# Substitutions at an antibody's interface with a DUF2470 protein

The starting design is an antibody Fv that sits against a mostly helical surface of a DUF2470 domain-containing protein from Microbispora. Every structure and outcome here is computed, and none comes from an experiment.

Target: MAERMVRHVNESHSGQLREAAERLTGEPAPEVWLWELDRYGATLRPGPGHLVRVPWPAPVATPAALERALACLLSA

Starting design: VH: EVQLVESGAEVKKPGSSVKVSCKASGGSFNDHSFSWVRQAPGQGLEWMGGIIPIYDIANYAQKFQGRVTITADRSTSTVYMELSGLRSEDTAVYYCARGESYLEEAYFDLWGRGTLVTVSS VL: QSVLTQPPSASGTPGQRVTISCSGSSSNIGRMKVYWYQQLPGTAPKLLIYRNNKRPSGVPDRFSGSKSGTSASLAISGLRSEDEADYYCATLDPSTYATVFGGGTKLTVL

Structure prediction before any mutation:
């Protein structure tokens, strides 16, 4: 499930990813990727050689909770 | 043309269940989430829950947890909401609303016309 | 009680500017994008403002949205009689992972 969510976000939500990365780093991130997504958080790649880890407030136990946490990150 | 068409108005007795359908047409069903939002007479909008059909993931407002079930049939591009244990305060217009994407946000870019469910003894 | 607080009513005269507030908290409006919906009498809601301040195609530029701190605001300039409607703010609430609507504001055009 997480691999599908990562693929879908990278295909369809690059603008929201860029906004999230720029908010988190304070720097432009024109080519951001969602690098990984797991029960503890998300990892963004705002540029080459640069990873940013965003922990969830608490570990998520289900695919539904993971989707909700991801939606909260991307619509912030 | 893109639209959401809910099933027709219903009159129900207390204690029964209602199942409302919402058929989506003219769009890409799998690219969207769908929500059910109700409005009692003279009252505001109240989110009940939503579904992401491509993931088959539903989420519910805590108030309705245990009474509401939201399902999707991708083959007919139709979303359903079933509410059980009906009471008079469940009398409302029930709207289906389409999320702009498959991420469940408060971003509803298309609304059905709503369907009235009346609960009376 | 709604998580998002709106005044129950607002009014203005044609041509004036009116604002409608939506008060939340640091955990919802302070973090999350805000959406606004217009509901004309007897009709379904319609998206008016998305992601704080953007207008969908077909929404006149006299409607604008803003967000500051834990509050959002909808502004309507050049008020017209057809703007008489109920207005709702909405956001995704990260504490419950649920969509929440404000209580609504009935706008009367005098």
């Amino acid at each position: 499930m997480a691999e599908r969510m990562v693929r879908h976000v990278n295909e369809s939500h690059s603008g929201q990813l860029r906004e999230a990365a720029e908010r988190l780093t304070g720097e432009p991130a024109p080519e951001v990727w969602l690098w990984e997504l797991d029960r503890y958080g998300a990892t963004l790649r705002p540029g080459p050689g640069h990873l940013v880890r965003v922990p969830w407030p608490a570990p998520v136990a289900t695919p539904a909770a993971l989707e909700r946490a991801l939606a909260c990150l991307l619509s912030a | 043309e893109v639209q959401l068409v809910e099933s027709g108005a219903e009159v129900k007795k207390p204690g029964s269940s209602v199942k409302v359908s919402c058929k989506a047409s003219g769009g890409s069903f799998n690219d969207h989430s769908f929500s059910w939002v109700r409005q009692a007479p003279g009252q505001g909008l109240e989110w009940m829950g939503g579904i992401i059909p491509i993931y088959d993931i539903a989420n519910y407002a805590q108030k309705f947890q245990g009474r509401v079930t939201i399902t999707a049939d991708r083959s007919t591009s139709t979303v359903y909401m079933e509410l059980s244990g009906l009471r008079s305060e469940d009398t409302a217009v029930y709207y289906c609303a389409r999320g702009e994407s498959y991420l469940e946000e408060a971003y509803f870019d298309l609304w059905g016309r709503g369907t009235l469910v009346t609960v009376s003894s | 009680q709604s998580v998002l607080t709106q005044p129950p009513s607002a009014s203005g005269t044609p041509g004036q500017r009116v604002t409608i507030s939506c008060s939340g908290s640091s955990s919802n409006i302070g973090r999350m994008k805000v959406y606004w919906y217009q509901q004309l009498p007897g009709t379904a809601p319609k998206l008016l403002i998305y992601r704080n301040n953007k207008r969908p195609s077909g929404v006149p530029d006299r409607f604008s949205g803003s967000k500051s701190g834990t509050s959002a605001s909808l502004a309507i300039s050049g008020l017209r009689s057809e703007d008489e409607a109920d207005y709702y703010c909405a956001t995704l609430d990260p504490s419950t992972y649920a969509t929440v609507f404000g209580g609504g504001t009935k706008l009367t055009v005098l």

Numbering is sequential along each chain. Binder positions are marked heavy-chain or light-chain; all other residues belong to the target.

Heavy-chain CDR2 lies against target M1, R4, M5 and H8 and extends to R68. Heavy-chain CDR3 reaches H13, Q16, R68 and L74, while the light-chain loops cover the target's C-terminal end.

## Trial 1: light-chain L to G at position 92, Y to H at position 97

Light-chain L92 rests on A71 and C72. Light-chain Y97 touches R68, A69 and C72, and its backbone hydrogen-bonds to R68. The variant ranks far lower than the start. It cannot be placed reliably, so lost nonpolar packing is only a plausible explanation.

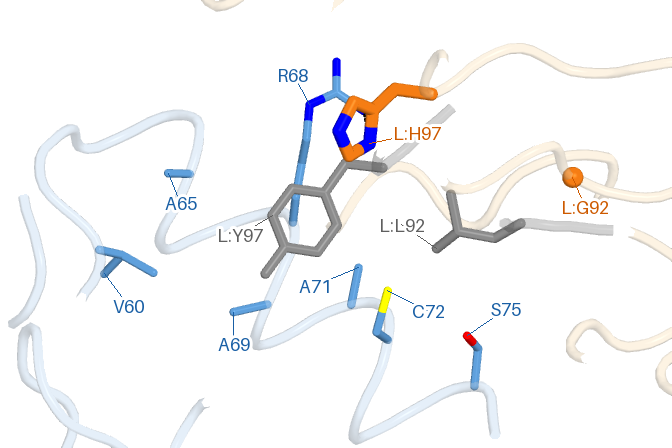
Light-chain L92 to G and Y97 to H near R68 and C72, with old side chains gray, new ones orange and target residues blue. In every panel, a dashed line is a polar contact in that particular model; a bond that most other predictions lack is treated as absent in the text.

## Trial 2: heavy-chain E to G at position 104, light-chain K to F at position 33

Heavy-chain E104 forms a salt bridge with R68; light-chain K33 forms one with E19 and hydrogen-bonds to S75 and A76. Together the substitutions are predicted to be very damaging. Glycine only grazes E67 and A71, and phenylalanine leans on S75. Removing both charge pairs probably hurts.

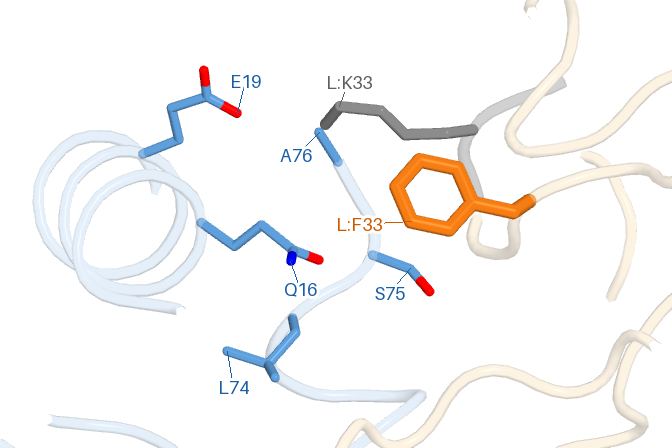
Light-chain K33 to F near E19, S75 and A76.

## Trial 3: heavy-chain I to V at position 52, light-chain P to N at position 94

Heavy-chain I52 touches E67, and light-chain P94 touches C72. This variant ranks higher and becomes the best design so far. Both new residues keep those partners, and light-chain Y97 gains V60. Removing proline may let the loop settle, though neither substitution is tested alone.

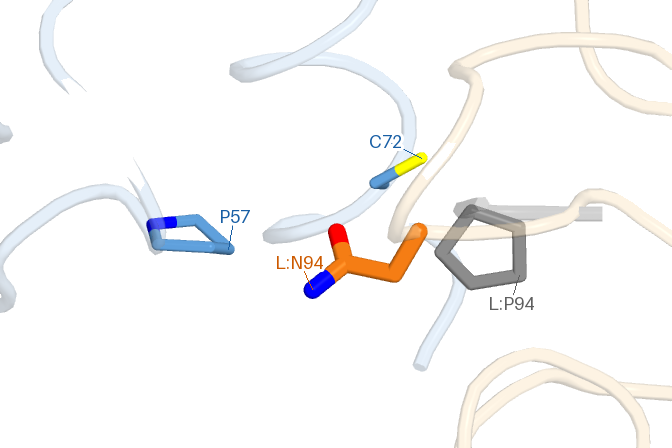
Light-chain P94 to N near P57 and C72.

## Trial 4: heavy-chain Y to F at position 55, N to Y at position 59

Heavy-chain Y55 lies against M1, R4, M5 and H8, hydrogen-bonding to the last; heavy-chain N59 meets A64 and R68. The variant is predicted to bind more tightly, and both substitutions carry forward. Phenylalanine keeps the packing without the hydrogen bond, the new tyrosine adds A65, and heavy-chain L103 gains L70. Broader helix coverage may explain the improvement.

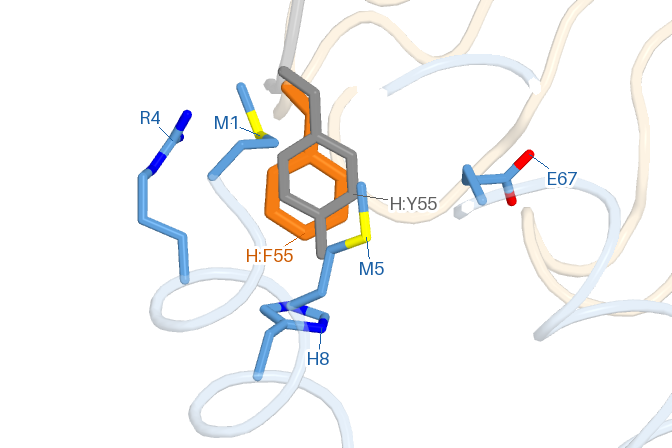
Heavy-chain Y55 to F near M1, R4, M5 and H8.

## Trial 5: heavy-chain F to S at position 55, Y to R at position 59

Heavy-chain F55 covers M1, R4, M5 and H8, while heavy-chain Y59 covers A64, A65 and R68. The result ranks far lower than the best design so far. Serine trades the ring's packing for a hydrogen bond to E67, and arginine sits beside positively charged R68. Lost packing and repulsion probably both contribute.

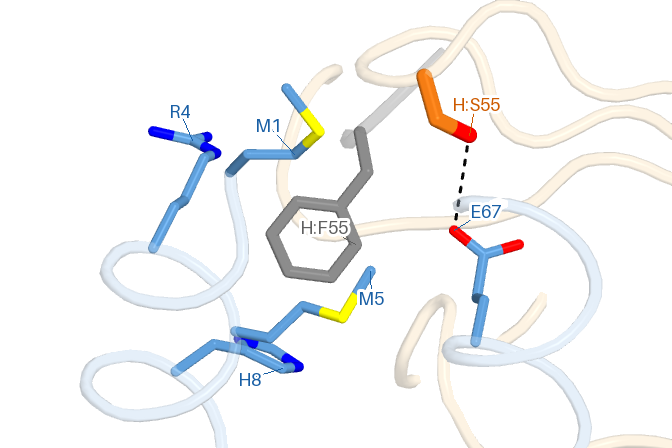
Heavy-chain F55 to S near M5, H8 and E67.

## Trial 6: heavy-chain F to Y at position 55, E to P at position 104

Heavy-chain F55 occupies the N-terminal patch, and heavy-chain E104 now rests on S75. This pair is predicted to bind more weakly. Tyrosine reaches only M1 and R4, proline meets E67, R68 and A71, and heavy-chain Y102 loses its H8 hydrogen bond and H13 contact. Proline may distort the loop.

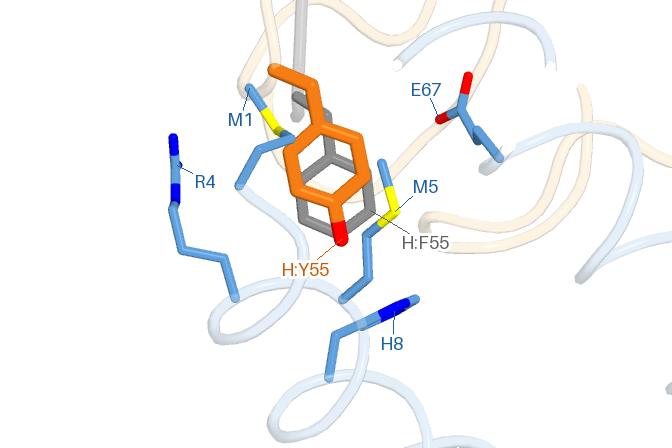
Heavy-chain F55 to Y near M1, R4 and H8.

## Trial 7: light-chain Y to D at position 97, A to D at position 98

Light-chain Y97 spans V60, R68, A69 and C72, whereas light-chain A98 hardly reaches R68. The substitutions are predicted to be severely damaging. No dependable pose emerges. Despite the positive R68 nearby, aspartates probably suit this otherwise nonpolar patch poorly, since burying charge is costly.

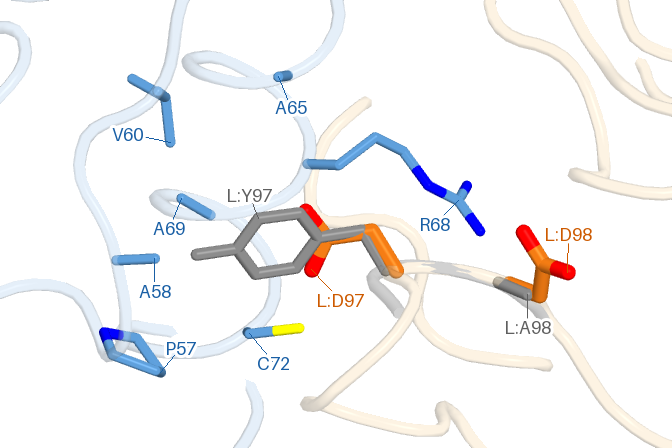
Light-chain Y97 and A98 to D near V60 and R68, overlaid on the earlier design's pose.

## Trial 8: heavy-chain F to L at position 55, Y to D at position 59

Heavy-chain F55 contacts M1, R4, M5 and H8; heavy-chain Y59 contacts A64, A65 and R68. The variant ranks much lower. Leucine adds a backbone hydrogen bond to R4 but loses M1 and H8, while aspartate keeps A64 and forms a salt bridge with R68. These polar gains apparently cannot replace the rings.

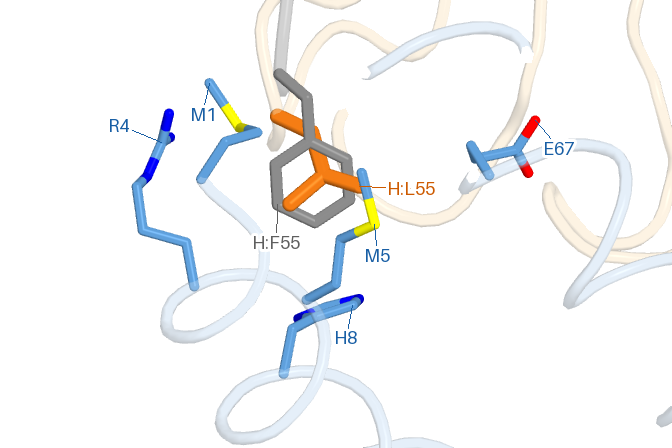
Heavy-chain F55 to L near R4 and M5.

## Trial 9: heavy-chain I to V at position 57, light-chain T to Y at position 99

Heavy-chain I57 touches M1, P63 and A64, and light-chain T99 hydrogen-bonds to R68. This design is predicted to bind far more weakly. The shorter valine misses M1, tyrosine finds no lasting contact, and heavy-chain W47 and heavy-chain E105 stop packing against R68. The added bulk may disturb that arginine's surroundings.

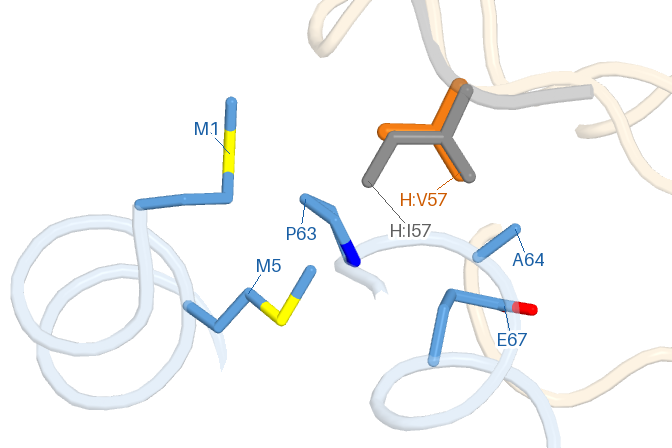
Heavy-chain I57 to V near M1, P63 and A64.

## Trial 10: heavy-chain L to P at position 103, light-chain Y to W at position 97

Heavy-chain L103 nestles among H13, Q16, L70, A71 and L74, with a backbone hydrogen bond to S75. Light-chain Y97 covers V60, R68, A69 and C72. The variant ranks far lower. Its placement is uncertain; proline may constrain the loop, and tryptophan may be too large.

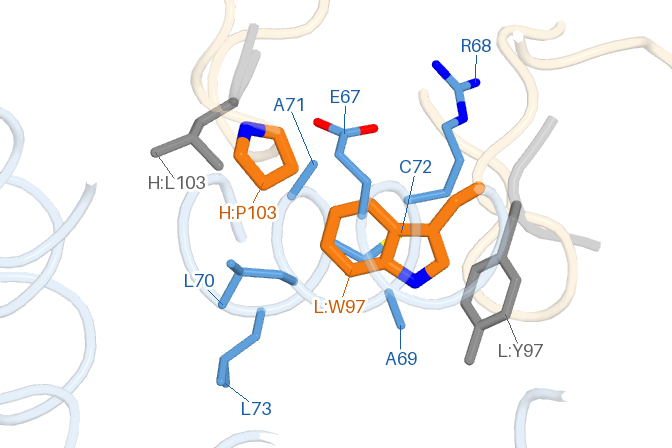
Heavy-chain L103 to P and light-chain Y97 to W near R68, A71 and C72, overlaid on the earlier design's pose.

## Trial 11: heavy-chain Y to W at position 59, Y to K at position 102

Heavy-chain Y59 lies along A64, A65 and R68; heavy-chain Y102 hydrogen-bonds to H8 and touches H13. The pair is predicted to be highly damaging. Tryptophan shifts to E67 and R68, lysine merely rests on H8, and heavy-chain L103 loses Q16 and S75. Both loops seem to fit less well.

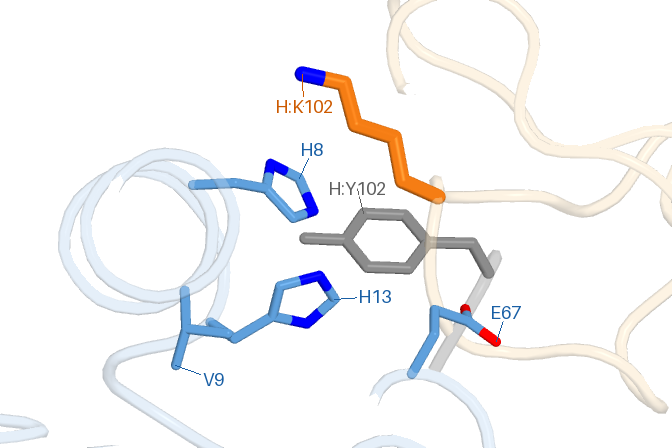
Heavy-chain Y102 to K near H8 and H13.

## Trial 12: light-chain K to R at position 33, N to P at position 94

Light-chain K33 pairs with E19 and hydrogen-bonds to the A76 backbone; light-chain N94 touches C72. The variant ranks lower. Arginine keeps both polar links and sits near positive R23, as the starting lysine does, while proline only brushes C72. Heavy-chain L103 loses Q16 and A71, suggesting an indirect cost.

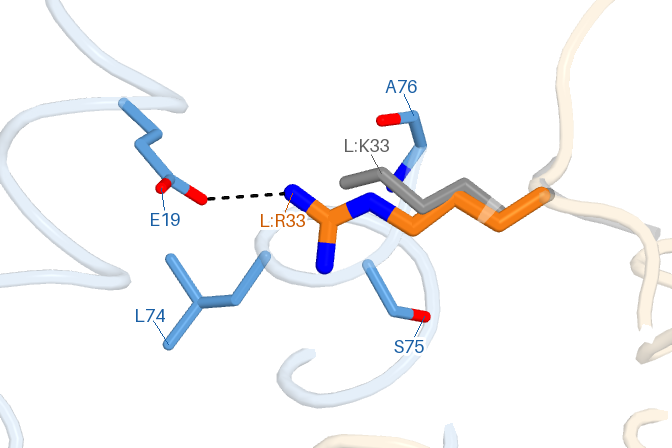
Light-chain K33 to R near E19 and A76.

## Trial 13: light-chain M to Q at position 32, L to G at position 92

Light-chain M32 contacts C72 and A76, and light-chain L92 contacts A71 and C72. The design is predicted to bind more weakly. Glutamine hydrogen-bonds to S75 and the C72 backbone, while glycine has no consistent partner. The new bonds probably fail to repay the lost nonpolar packing.

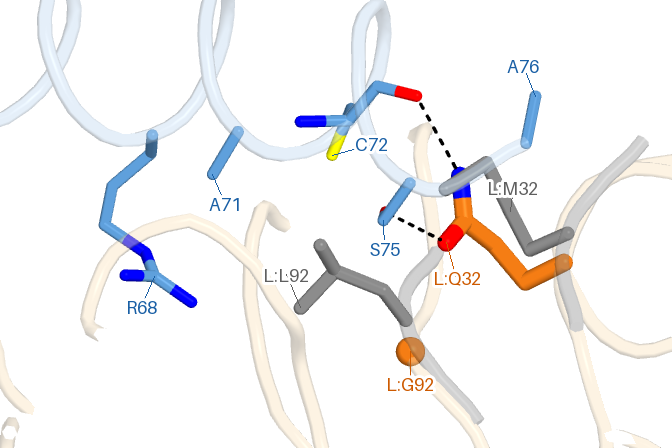
Light-chain M32 to Q and L92 to G near A71, C72 and S75.

## Trial 14: heavy-chain E to I at position 104, light-chain L to F at position 92

Heavy-chain E104 touches S75, and light-chain L92 sits against A71 and C72. These substitutions are predicted to be strongly damaging. Without a reliable pose, contacts cannot explain why, though the phenyl ring may crowd the helix.

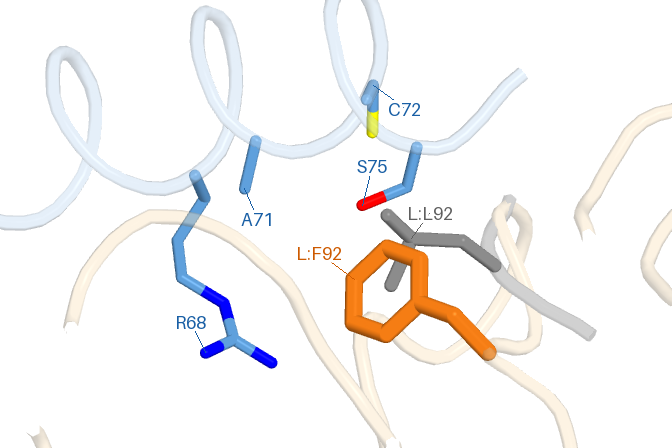
Light-chain L92 to F near A71 and C72.

## Trial 15: light-chain N to F at position 94, A to Y at position 98

Light-chain N94 meets C72, and light-chain A98 skims R68. This variant ranks lower. Phenylalanine adds P57, but tyrosine makes no stable contact. Light-chain Y97 loses V60 and light-chain T99 loses its R68 hydrogen bond, so the rings may displace their loop.

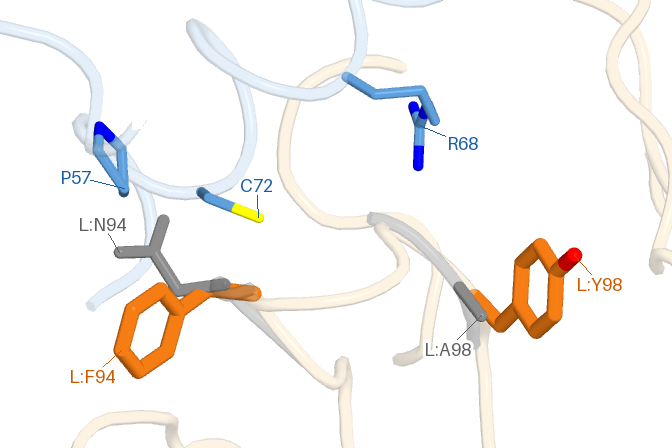
Light-chain N94 to F and A98 to Y near P57, R68 and C72.

## Trial 16: heavy-chain F to Y at position 55, Y to N at position 102

Heavy-chain F55 covers M1, R4, M5 and H8; heavy-chain Y102 touches H8 and H13, hydrogen-bonding only to H8. The pair is predicted to be advantageous and joins the best design so far. Tyrosine keeps the patch and adds E67, asparagine hydrogen-bonds to both histidines, and heavy-chain E104 gains a hydrogen bond to Q16. A compact amide that both donates and accepts may suit these histidines, though its effect is not isolated.

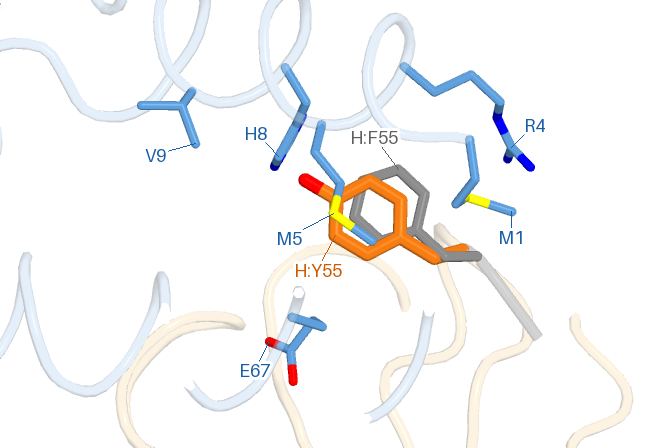
Heavy-chain F55 to Y near M5, H8 and E67.

## Trial 17: heavy-chain N to M at position 102, light-chain Y to S at position 97

Heavy-chain N102 hydrogen-bonds to H8 and H13, and light-chain Y97 lies over V60, R68 and A69. The variant ranks far lower. Methionine only touches H8; serine keeps its R68 contacts but misses V60 and A69. Lost hydrogen bonds and reduced packing likely share the cost.

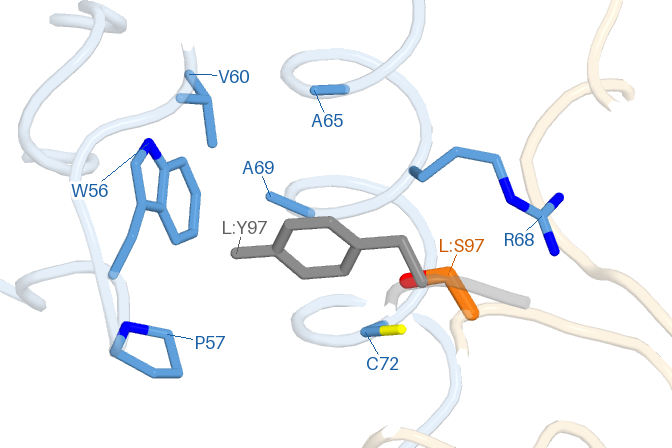
Light-chain Y97 to S near V60, R68 and A69.

## The final design

The overall best comes from trial 16 and ranks far higher than the start, with a confidently predicted interface. It carries heavy-chain I to V at position 52, N to Y at position 59 and Y to N at position 102, plus light-chain P to N at position 94. Heavy-chain position 55 is back to tyrosine.

Final design: VH: EVQLVESGAEVKKPGSSVKVSCKASGGSFNDHSFSWVRQAPGQGLEWMGGIVPIYDIAYYAQKFQGRVTITADRSTSTVYMELSGLRSEDTAVYYCARGESNLEEAYFDLWGRGTLVTVSS VL: QSVLTQPPSASGTPGQRVTISCSGSSSNIGRMKVYWYQQLPGTAPKLLIYRNNKRPSGVPDRFSGSKSGTSASLAISGLRSEDEADYYCATLDNSTYATVFGGGTKLTVL

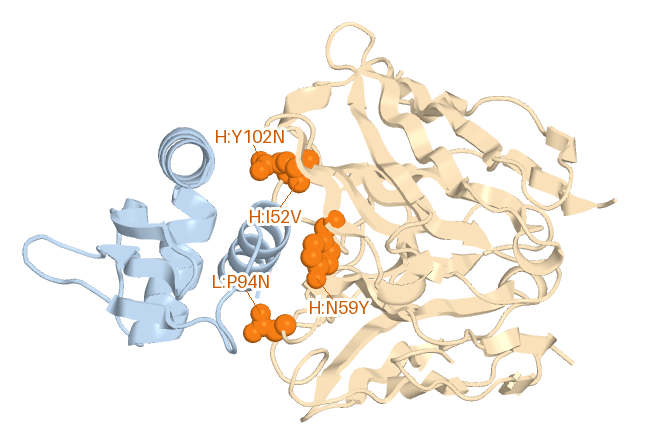
The final complex, with the target pale blue, the binder pale orange and side chains that differ from the start as orange spheres.

## What this target wants from a binder

Because substitutions come in pairs, preferences at single positions are inferences.

At the target's N-terminal end, the predictions favor tyrosine or phenylalanine at heavy-chain 55, with heavy-chain I57 bridging M1 to P63 and A64. For H8 and H13, they favor a neutral hydrogen-bonding side chain at heavy-chain 102, especially asparagine.

Around R68, they favor tyrosines at heavy-chain 59 and light-chain 97, supported by packing from heavy-chain W47, a salt bridge from heavy-chain E105 and a hydrogen bond from light-chain T99. Toward the C terminus, they favor medium-sized nonpolar side chains: heavy-chain L103, light-chain M32 and light-chain L92. Heavy-chain E104 and light-chain K33 supply polar links to Q16 and A76.

The predictions disfavor replacing the interface rings at heavy-chain 55, heavy-chain 59 and light-chain 97 with small or charged residues, enlarging the latter two to tryptophan, putting proline at heavy-chain 103 or 104, and adding rings to light-chain CDR3. A new hydrogen bond or salt bridge does not appear worth the loss of broad packing on these patches.